User: The target is a Pseudomonas sel1 repeat family protein, possibly just one domain of it. Its mostly helical site mixes greasy side chains and tryptophans with arginines, so how does a 91-residue minibinder suit a surface both oily and charged?

The target sequence is MNSEWIWRLRARLGYGVARQLLGWPWLVKQPRAWQWMQGQFSRMANLGHRDAQAFYGHLLLFRGQGFGAREEGLRLLRLAASAGDGKAAYQLGVQALKGDSRQAPDALEASCHWAQAAE

The starting binder is MKYIKTMKEFAKIIEEILDLIDAIYDDIEAAEDTDEAFDYLEKKFKKIKKNLKNSKLSKKEKKKINKLLNGIEKLEIELLKELKKVKKKKK

The two are predicted to dock like this:
């Protein structure tokens, strides 16, 4: 028997709970709860769920910790944008225009992302 | 102070819910389907609901947490059904 659907049910459980827990701002200050929630978002995003990729990608850009958080956030936003998520594409344009320590601001790249977001 | 004790109660209830979900994950990973394992999970659900009922949390907070618990219970029941189907097929 293929057990893939069981793993998807597990991911659905954790993702749903983690999304609801974000509704309590105090809770994200609790290290165990925050780490647990990020694990659930990551699992759903890694299963290819477009909305989770966009959501967790944005979350990592704005609340992520450490060097790898930004790069993982951008990676997830690119996956979501490629799957048609307009908000992810818009944010990629914002980030392209801002630039960072690894990449200079790039208005042409930003305009390409924003053209995609408008579709 | 009452506020500090209320936040401690909230944190404890959330930790119990996370432990419950981790216990469900452990059963999934082990394909555990014994009556003892599910009785254990049911006891954890009942304990959390009792602690929530007896807590000093607001009605609104209790409603949100109960909605969360009901969703977890529904998914656990769906999992149990599917584990039983898999085990029947293997017999």
């Amino acid at each position: 028997m293929n057990s893939e659907w069981i793993w998807r049910l597990r991911a659905r459980l954790g993702y749903g709970v983690a999304r609801q827990l974000l509704g309590w701002p105090w809770l994200v200050k609790q290290p165990r709860a925050w780490q647990w929630m990020q694990g659930q978002f990551s699992r759903m995003a890694n299963l290819g769920h477009r909305d989770a990729q966009a959501f967790y990608g944005h979350l990592l850009l704005f609340r992520g910790q450490g060097f790898g958080a930004r790069e993982e956030g951008l990676r997830l936003l690119r996956l979501a944008a490629s799957a048609g998520d307009g908000k992810a594409a818009y944010q990629l344009g914002v980030q392209a225009l801002k630039g960072d320590s690894r990449q200079a601001p790039d208005a042409l790249e930003a305009s390409c992302h924003w053209a995609q977001a408008a579709e | 102070m009452k506020y500090i004790k209320t936040m401690k109660e909230f944190a404890k209830i959330i930790e119990e819910i996370l432990d419950l979900i981790d216990a469900i994950y452990d059963d999934i990973e082990a394909a555990e389907d014994t009556d003892e394992a599910f009785d254990y999970l049911e006891k954890k659900f009942k304990k959390i609901k009792k602690n929530l009922k007896n807590s000093k949390l607001s009605k609104k907070e209790k409603k949100k947490i109960n909605k969360l618990l009901n969703g977890i219970e529904k998914l656990e029941i769906e999992l149990l059904k599917e584990l039983k189907k898999v085990k029947k097929k293997k017999k």

Advisor: In general, burying nonpolar surface helps, while burying an unpartnered polar group costs energy. All structures and binding outcomes here are computed, not measured. Each mutant is compared with the template, the best binder so far, which at first has no reliable docked position.

User: Does changing the binder's leucine 18 to methionine strengthen binding?

Advisor: Yes, predicted binding strengthens, and this mutant becomes the template. The binder now docks, with Met18 in its first helix lying against the target's Arg32, Ala33 and Trp36. A flexible, unbranched chain may fit there more easily than forked leucine.

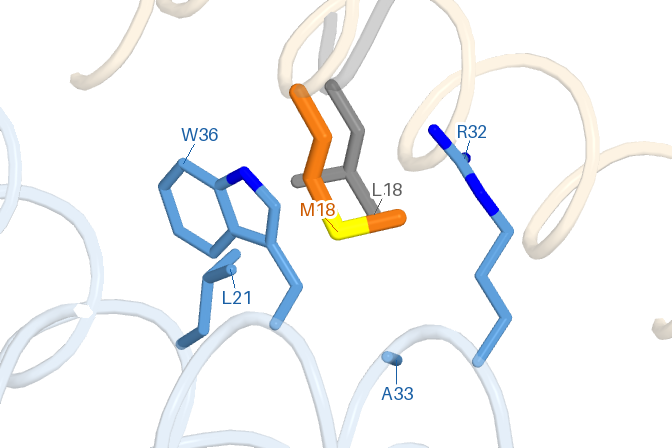
Leucine 18 to methionine near Arg32, Ala33 and Trp36, with the old side chain gray, the new one orange and target residues blue. Dashes in these pictures mark polar contacts in a single prediction; the text counts only contacts that most of the models share.

User: Is leucine 68 to valine harmful or helpful to the complex?

Advisor: Neither; it is predicted to be roughly neutral, so the template stays. In the third helix, valine still touches the target's Val17 and Gln20 but no longer reaches Trp24. New contacts elsewhere, with the target's Met1 and Trp5, may compensate.

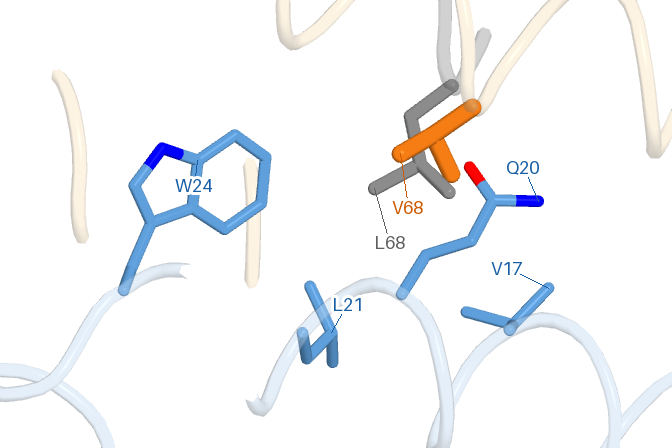
Leucine 68 to valine, with the target's Val17, Gln20, Leu21 and Trp24.

User: Tell me whether the isoleucine 14 to tyrosine mutant gains or loses affinity.

Advisor: It loses predicted affinity. Ile14, in the first helix, nestles against the target's Leu21 and Leu27, whereas tyrosine keeps only Leu27. The binder shifts, and its Asp19 loses a salt bridge to the target's Arg32, suggesting the ring is too bulky.

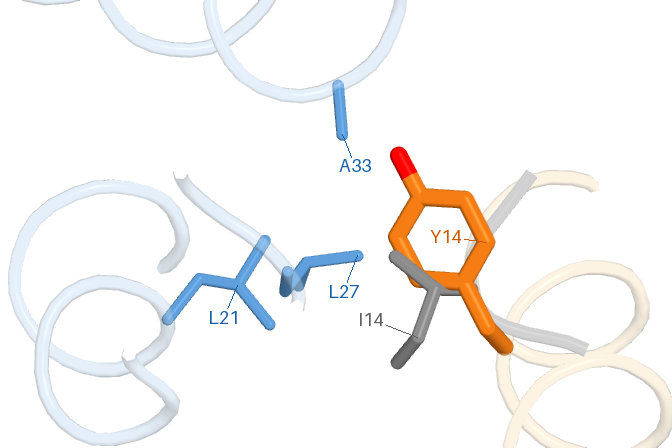
Isoleucine 14 to tyrosine, with the target's Leu21, Leu27 and Ala33.

User: I only have budget for mutants that improve binding. Does phenylalanine 10 to tryptophan qualify?

Advisor: It doesn't; computed binding goes down. Phe10, also in the first helix, meets the target's Trp24, Trp26 and Leu27. Tryptophan keeps the aromatic neighbors but loses Leu27, perhaps because its larger ring sits less snugly.

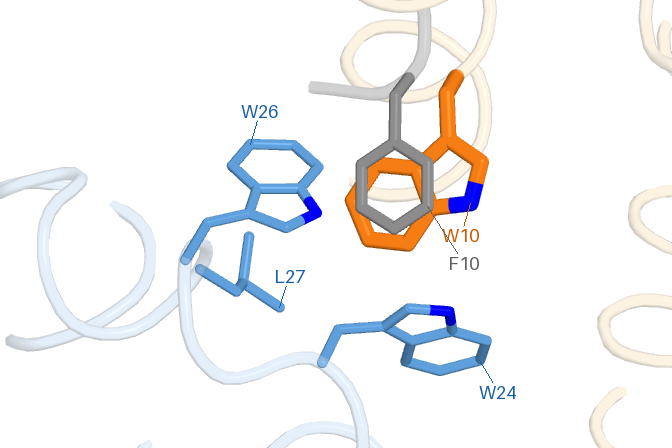
Phenylalanine 10 to tryptophan, with the target's Trp24, Trp26 and Leu27.

User: Does isoleucine 14 to leucine strengthen binding?

Advisor: No, predicted binding gets weaker, and no dependable docking remains. Leucine matches isoleucine in size but branches farther from the backbone, so packing against the target's Leu21 and Leu27 may depend on shape.

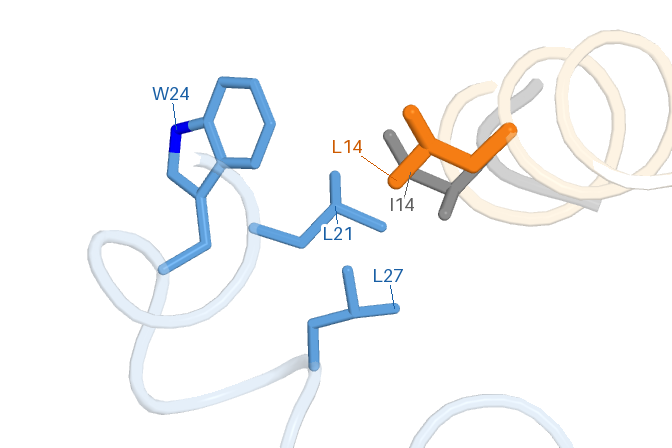
Isoleucine 14 to leucine, with the target's Leu21, Trp24 and Leu27.

User: Is isoleucine 14 to valine harmful or helpful?

Advisor: Neither; the prediction is roughly neutral, and Ile14 stays. Valine preserves the contacts with the target's Leu21 and Leu27. Like isoleucine, and unlike leucine or tyrosine, it branches at the beta carbon, which seems to suit this spot.

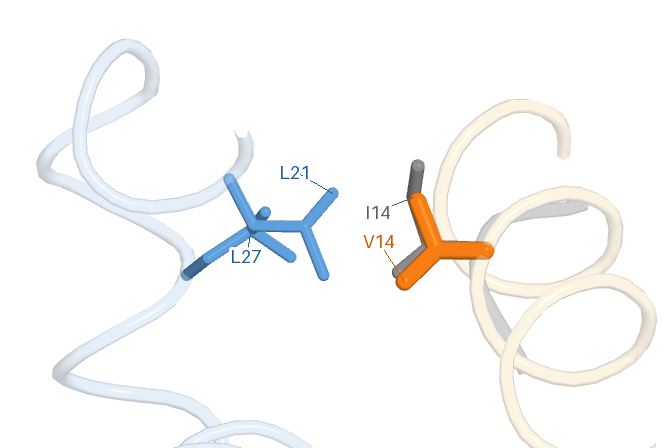
Isoleucine 14 to valine, with the target's Leu21 and Leu27.

User: Does the aspartate 22 to valine mutant gain or lose affinity?

Advisor: It loses a great deal of predicted affinity. From the first helix, Asp22 forms a salt bridge with the target's Arg10 and a hydrogen bond with Trp36. Valine can make neither, which probably explains why the binder no longer docks convincingly.

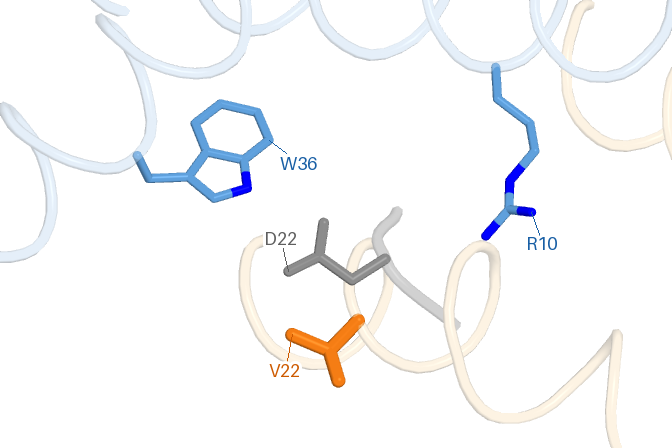
Aspartate 22 to valine, with the target's Arg10 and Trp36.

User: Would aspartate 22 to lysine, with isoleucine 65 to methionine, earn a place in my budget?

Advisor: It wouldn't; predicted binding falls steeply, and the docking becomes unreliable. Lysine puts a positive charge where the target's Arg10 had an acidic partner. That is the likelier cause, since Ile65 in the third helix has no consistent target contact, but the edits aren't separated.

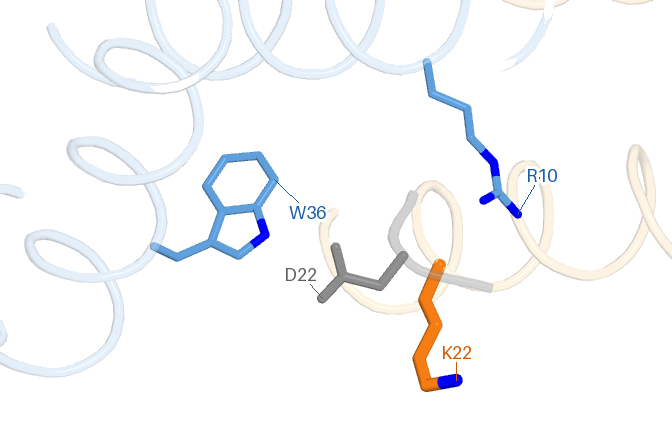
Aspartate 22 to lysine, with the target's Arg10 and Trp36.

User: Does tyrosine 25 to phenylalanine strengthen binding?

Advisor: Yes, modelled binding strengthens, making this the template. In the first helix, tyrosine touches the target's Ile6, Trp7 and Arg10; phenylalanine trades Trp7 for Leu9 and Leu13. Dropping the hydroxyl plausibly lets the ring settle among those leucines. The binder's Asp26 also gains a salt bridge to Arg10, though some third-helix contacts disappear.

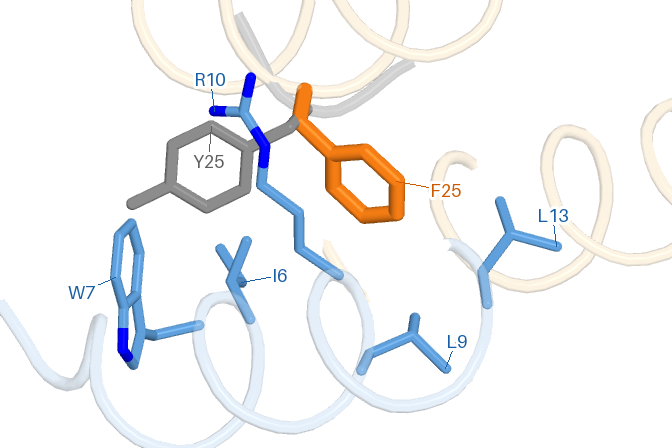
Tyrosine 25 to phenylalanine, with the target's Ile6, Trp7, Leu9, Arg10 and Leu13.

User: Is phenylalanine 25 to isoleucine harmful or helpful?

Advisor: Very harmful, by prediction. Isoleucine holds on to the target's Ile6 and Arg10 but misses Leu9 and Leu13. Being greasy is apparently not enough without the ring's reach and flat face.

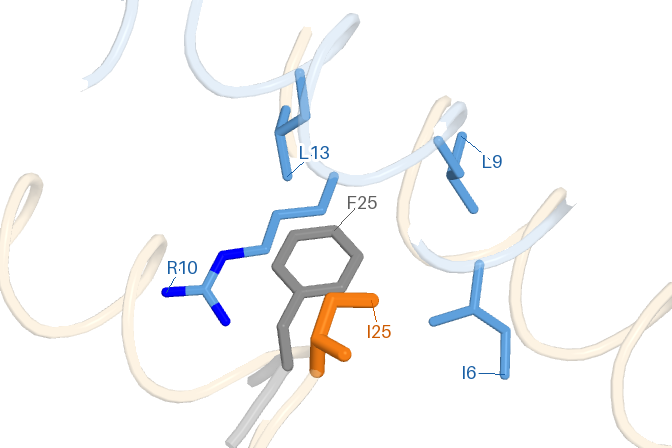
Phenylalanine 25 to isoleucine, with the target's Ile6, Leu9, Arg10 and Leu13.

User: Tell me whether phenylalanine 10 to tyrosine, with glutamate 15 to leucine, gains or loses affinity.

Advisor: It loses predicted affinity heavily. Tyr10 stays against the target's Trp24 and Trp26, adding a hydrogen bond to Trp24. Leu15, in the first helix, still touches the target's Arg32 but lacks glutamate's salt bridge, and the binder's Asp19 loses its bridge too. Lost charge pairing is a plausible cause, though either edit could contribute.

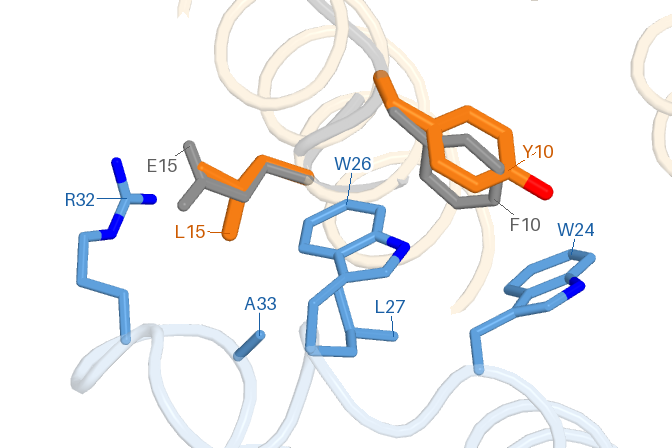
Phenylalanine 10 to tyrosine and glutamate 15 to leucine, with the target's Trp24, Trp26, Leu27, Arg32 and Ala33.

User: Does glutamate 15 to lysine, with phenylalanine 25 to leucine, qualify for my budget?

Advisor: It doesn't; computed binding drops sharply, leaving no trustworthy docked position. One edit reverses the charge facing the target's Arg32, and the other removes the ring beside its Leu9 and Leu13. This mutant alone can't apportion the loss.

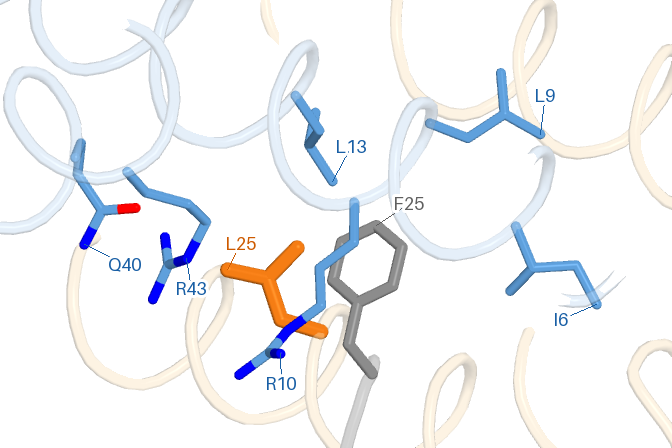
Phenylalanine 25 to leucine, with the target's Ile6, Leu9, Arg10 and Leu13.

User: Does methionine 7 to phenylalanine, with glutamate 15 to aspartate, strengthen binding?

Advisor: No, predicted binding stays about the same, and neither edit is kept. Phe7, in the first helix, retains methionine's contact with the target's Trp26 and adds Gln30. Asp15 preserves the salt bridge to the target's Arg32, so a shorter acid appears to serve.

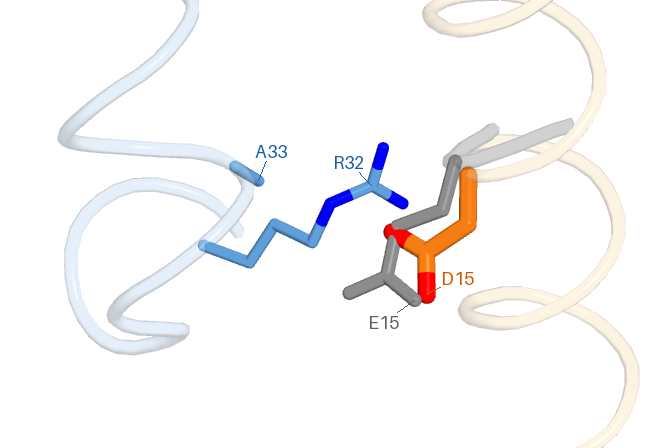
Glutamate 15 to aspartate, with the target's Arg32 and Ala33.

User: Is glutamate 61 to aspartate harmful or helpful?

Advisor: Neither; it is modelled as roughly neutral and isn't adopted. Glu61, in the third helix, has no lasting target contact, while aspartate hydrogen-bonds to the target's Trp24. That bond may merely replace one with water.

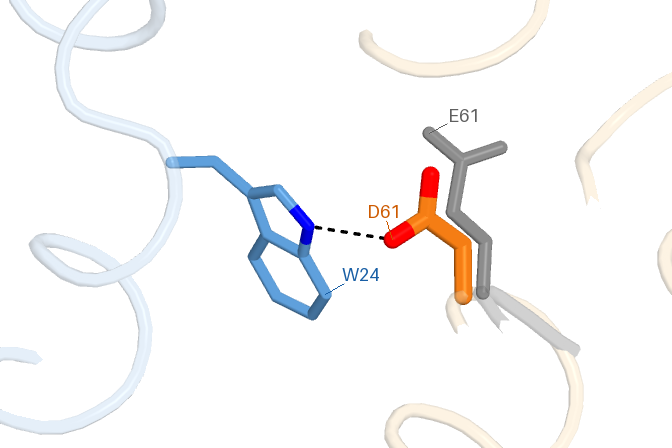
Glutamate 61 to aspartate, with the target's Trp24.

User: Does glutamate 15 to lysine on its own gain or lose affinity?

Advisor: It loses much of its predicted affinity. Lysine makes no stable contact with the target's Arg32, and the binder's Asp19 lets go of that arginine too, consistent with charge repulsion. This edit could by itself account for the large drop seen when it accompanies Leu25.

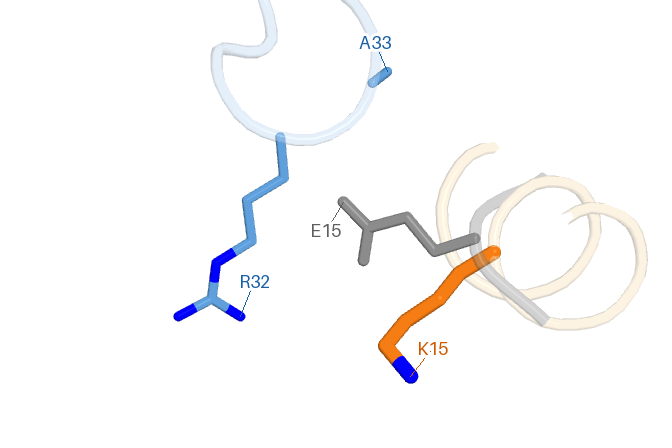
Glutamate 15 to lysine, with the target's Arg32 and Ala33.

User: Does phenylalanine 10 to glutamine make the budget?

Advisor: It doesn't; expected binding goes down. Glutamine still touches the target's Trp26 but swaps packing against Trp24 for a hydrogen bond. A polar amide seems a poor substitute for a ring among these tryptophans.

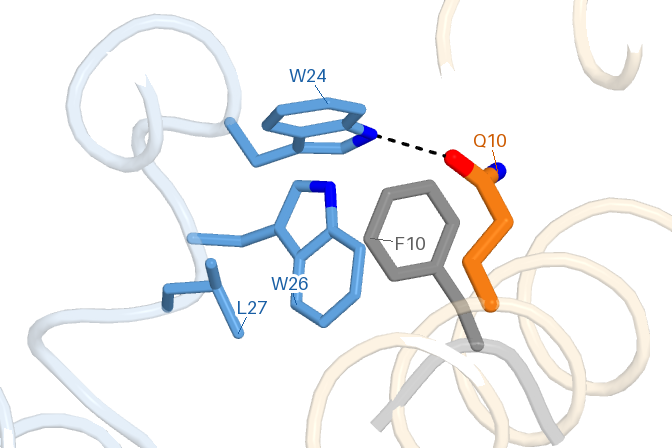
Phenylalanine 10 to glutamine, with the target's Trp24, Trp26 and Leu27.

User: Does leucine 68 to methionine, with leucine 75 to threonine, strengthen binding?

Advisor: Yes, predicted binding strengthens, and both third-helix edits enter the template. Where Leu68 now touches only the target's Val17, methionine also reaches Gln20 and Leu21. Thr75 keeps leucine's contacts with the target's Leu9 and Leu13, and the binder's Ile72 gains Leu13 and Val17. The helix may sit more closely, but neither edit can be credited alone.

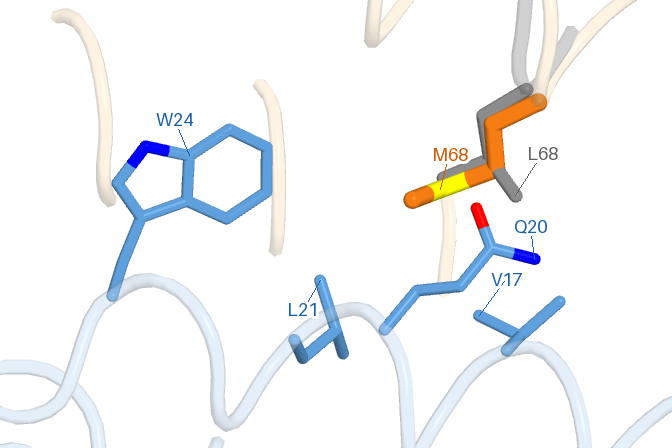
Leucine 68 to methionine, with the target's Val17, Gln20, Leu21 and Trp24.

User: Is glutamate 61 to aspartate, with valine 86 to isoleucine, harmful or helpful?

Advisor: Neither; the pair is predicted to be roughly neutral, so the template stands. Asp61 packs against and hydrogen-bonds to the target's Trp24, which glutamate only grazes. Ile86, late in the third helix, reaches the target's Trp5, where valine has no steady contact. The contacts don't explain why nothing is gained.

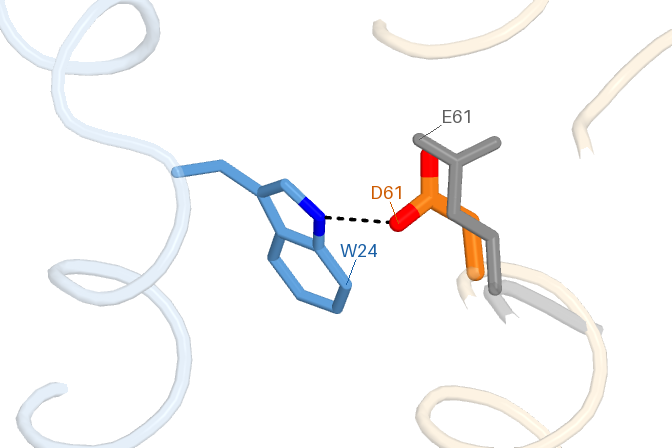
Glutamate 61 to aspartate, with the target's Trp24.

User: Which design is best overall?

Advisor: It is the template carrying Met18, Phe25, Met68 and Thr75. It docks with confidence and is predicted to bind far better than the start.

Its sequence is MKYIKTMKEFAKIIEEIMDLIDAIFDDIEAAEDTDEAFDYLEKKFKKIKKNLKNSKLSKKEKKKINKMLNGIEKTEIELLKELKKVKKKKK

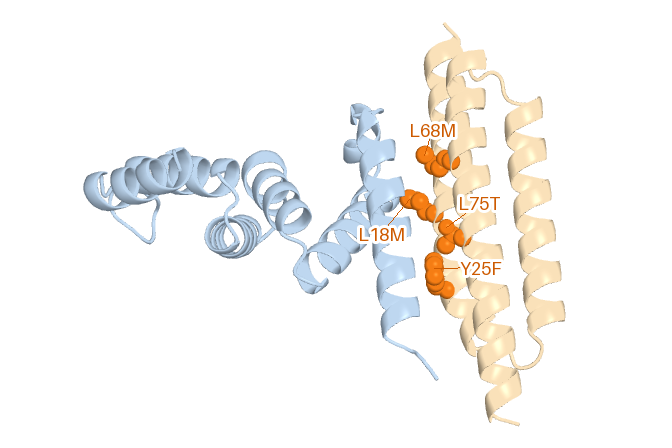
The final complex, with the target pale blue, the binder pale orange and side chains that differ from the start as orange spheres.

User: What does this target want from a binder?

Advisor: The predictions favor closely fitted nonpolar side chains, with acids facing the arginines. On the binder's first helix, that means phenylalanine at 10 against the target's Trp24 and Trp26, isoleucine or valine at 14 against Leu21, methionine at 18 against Ala33 and Trp36, and phenylalanine at 25 against Ile6, Leu9 and Leu13.

They favor an acid at binder position 15, joining Asp19 at the target's Arg32, and aspartate at 22, joining Asp26 at the target's Arg10. On the third helix they favor Met68 and Thr75 as a pair, which with Ile72 cover the target's stretch from Leu9 to Leu21.

They disfavor removing or reversing the charges at binder positions 15 and 22, tryptophan or glutamine at 10, leucine or tyrosine at 14, and isoleucine or tyrosine at 25. Extra contacts from positions 61 and 86 bring no clear predicted benefit.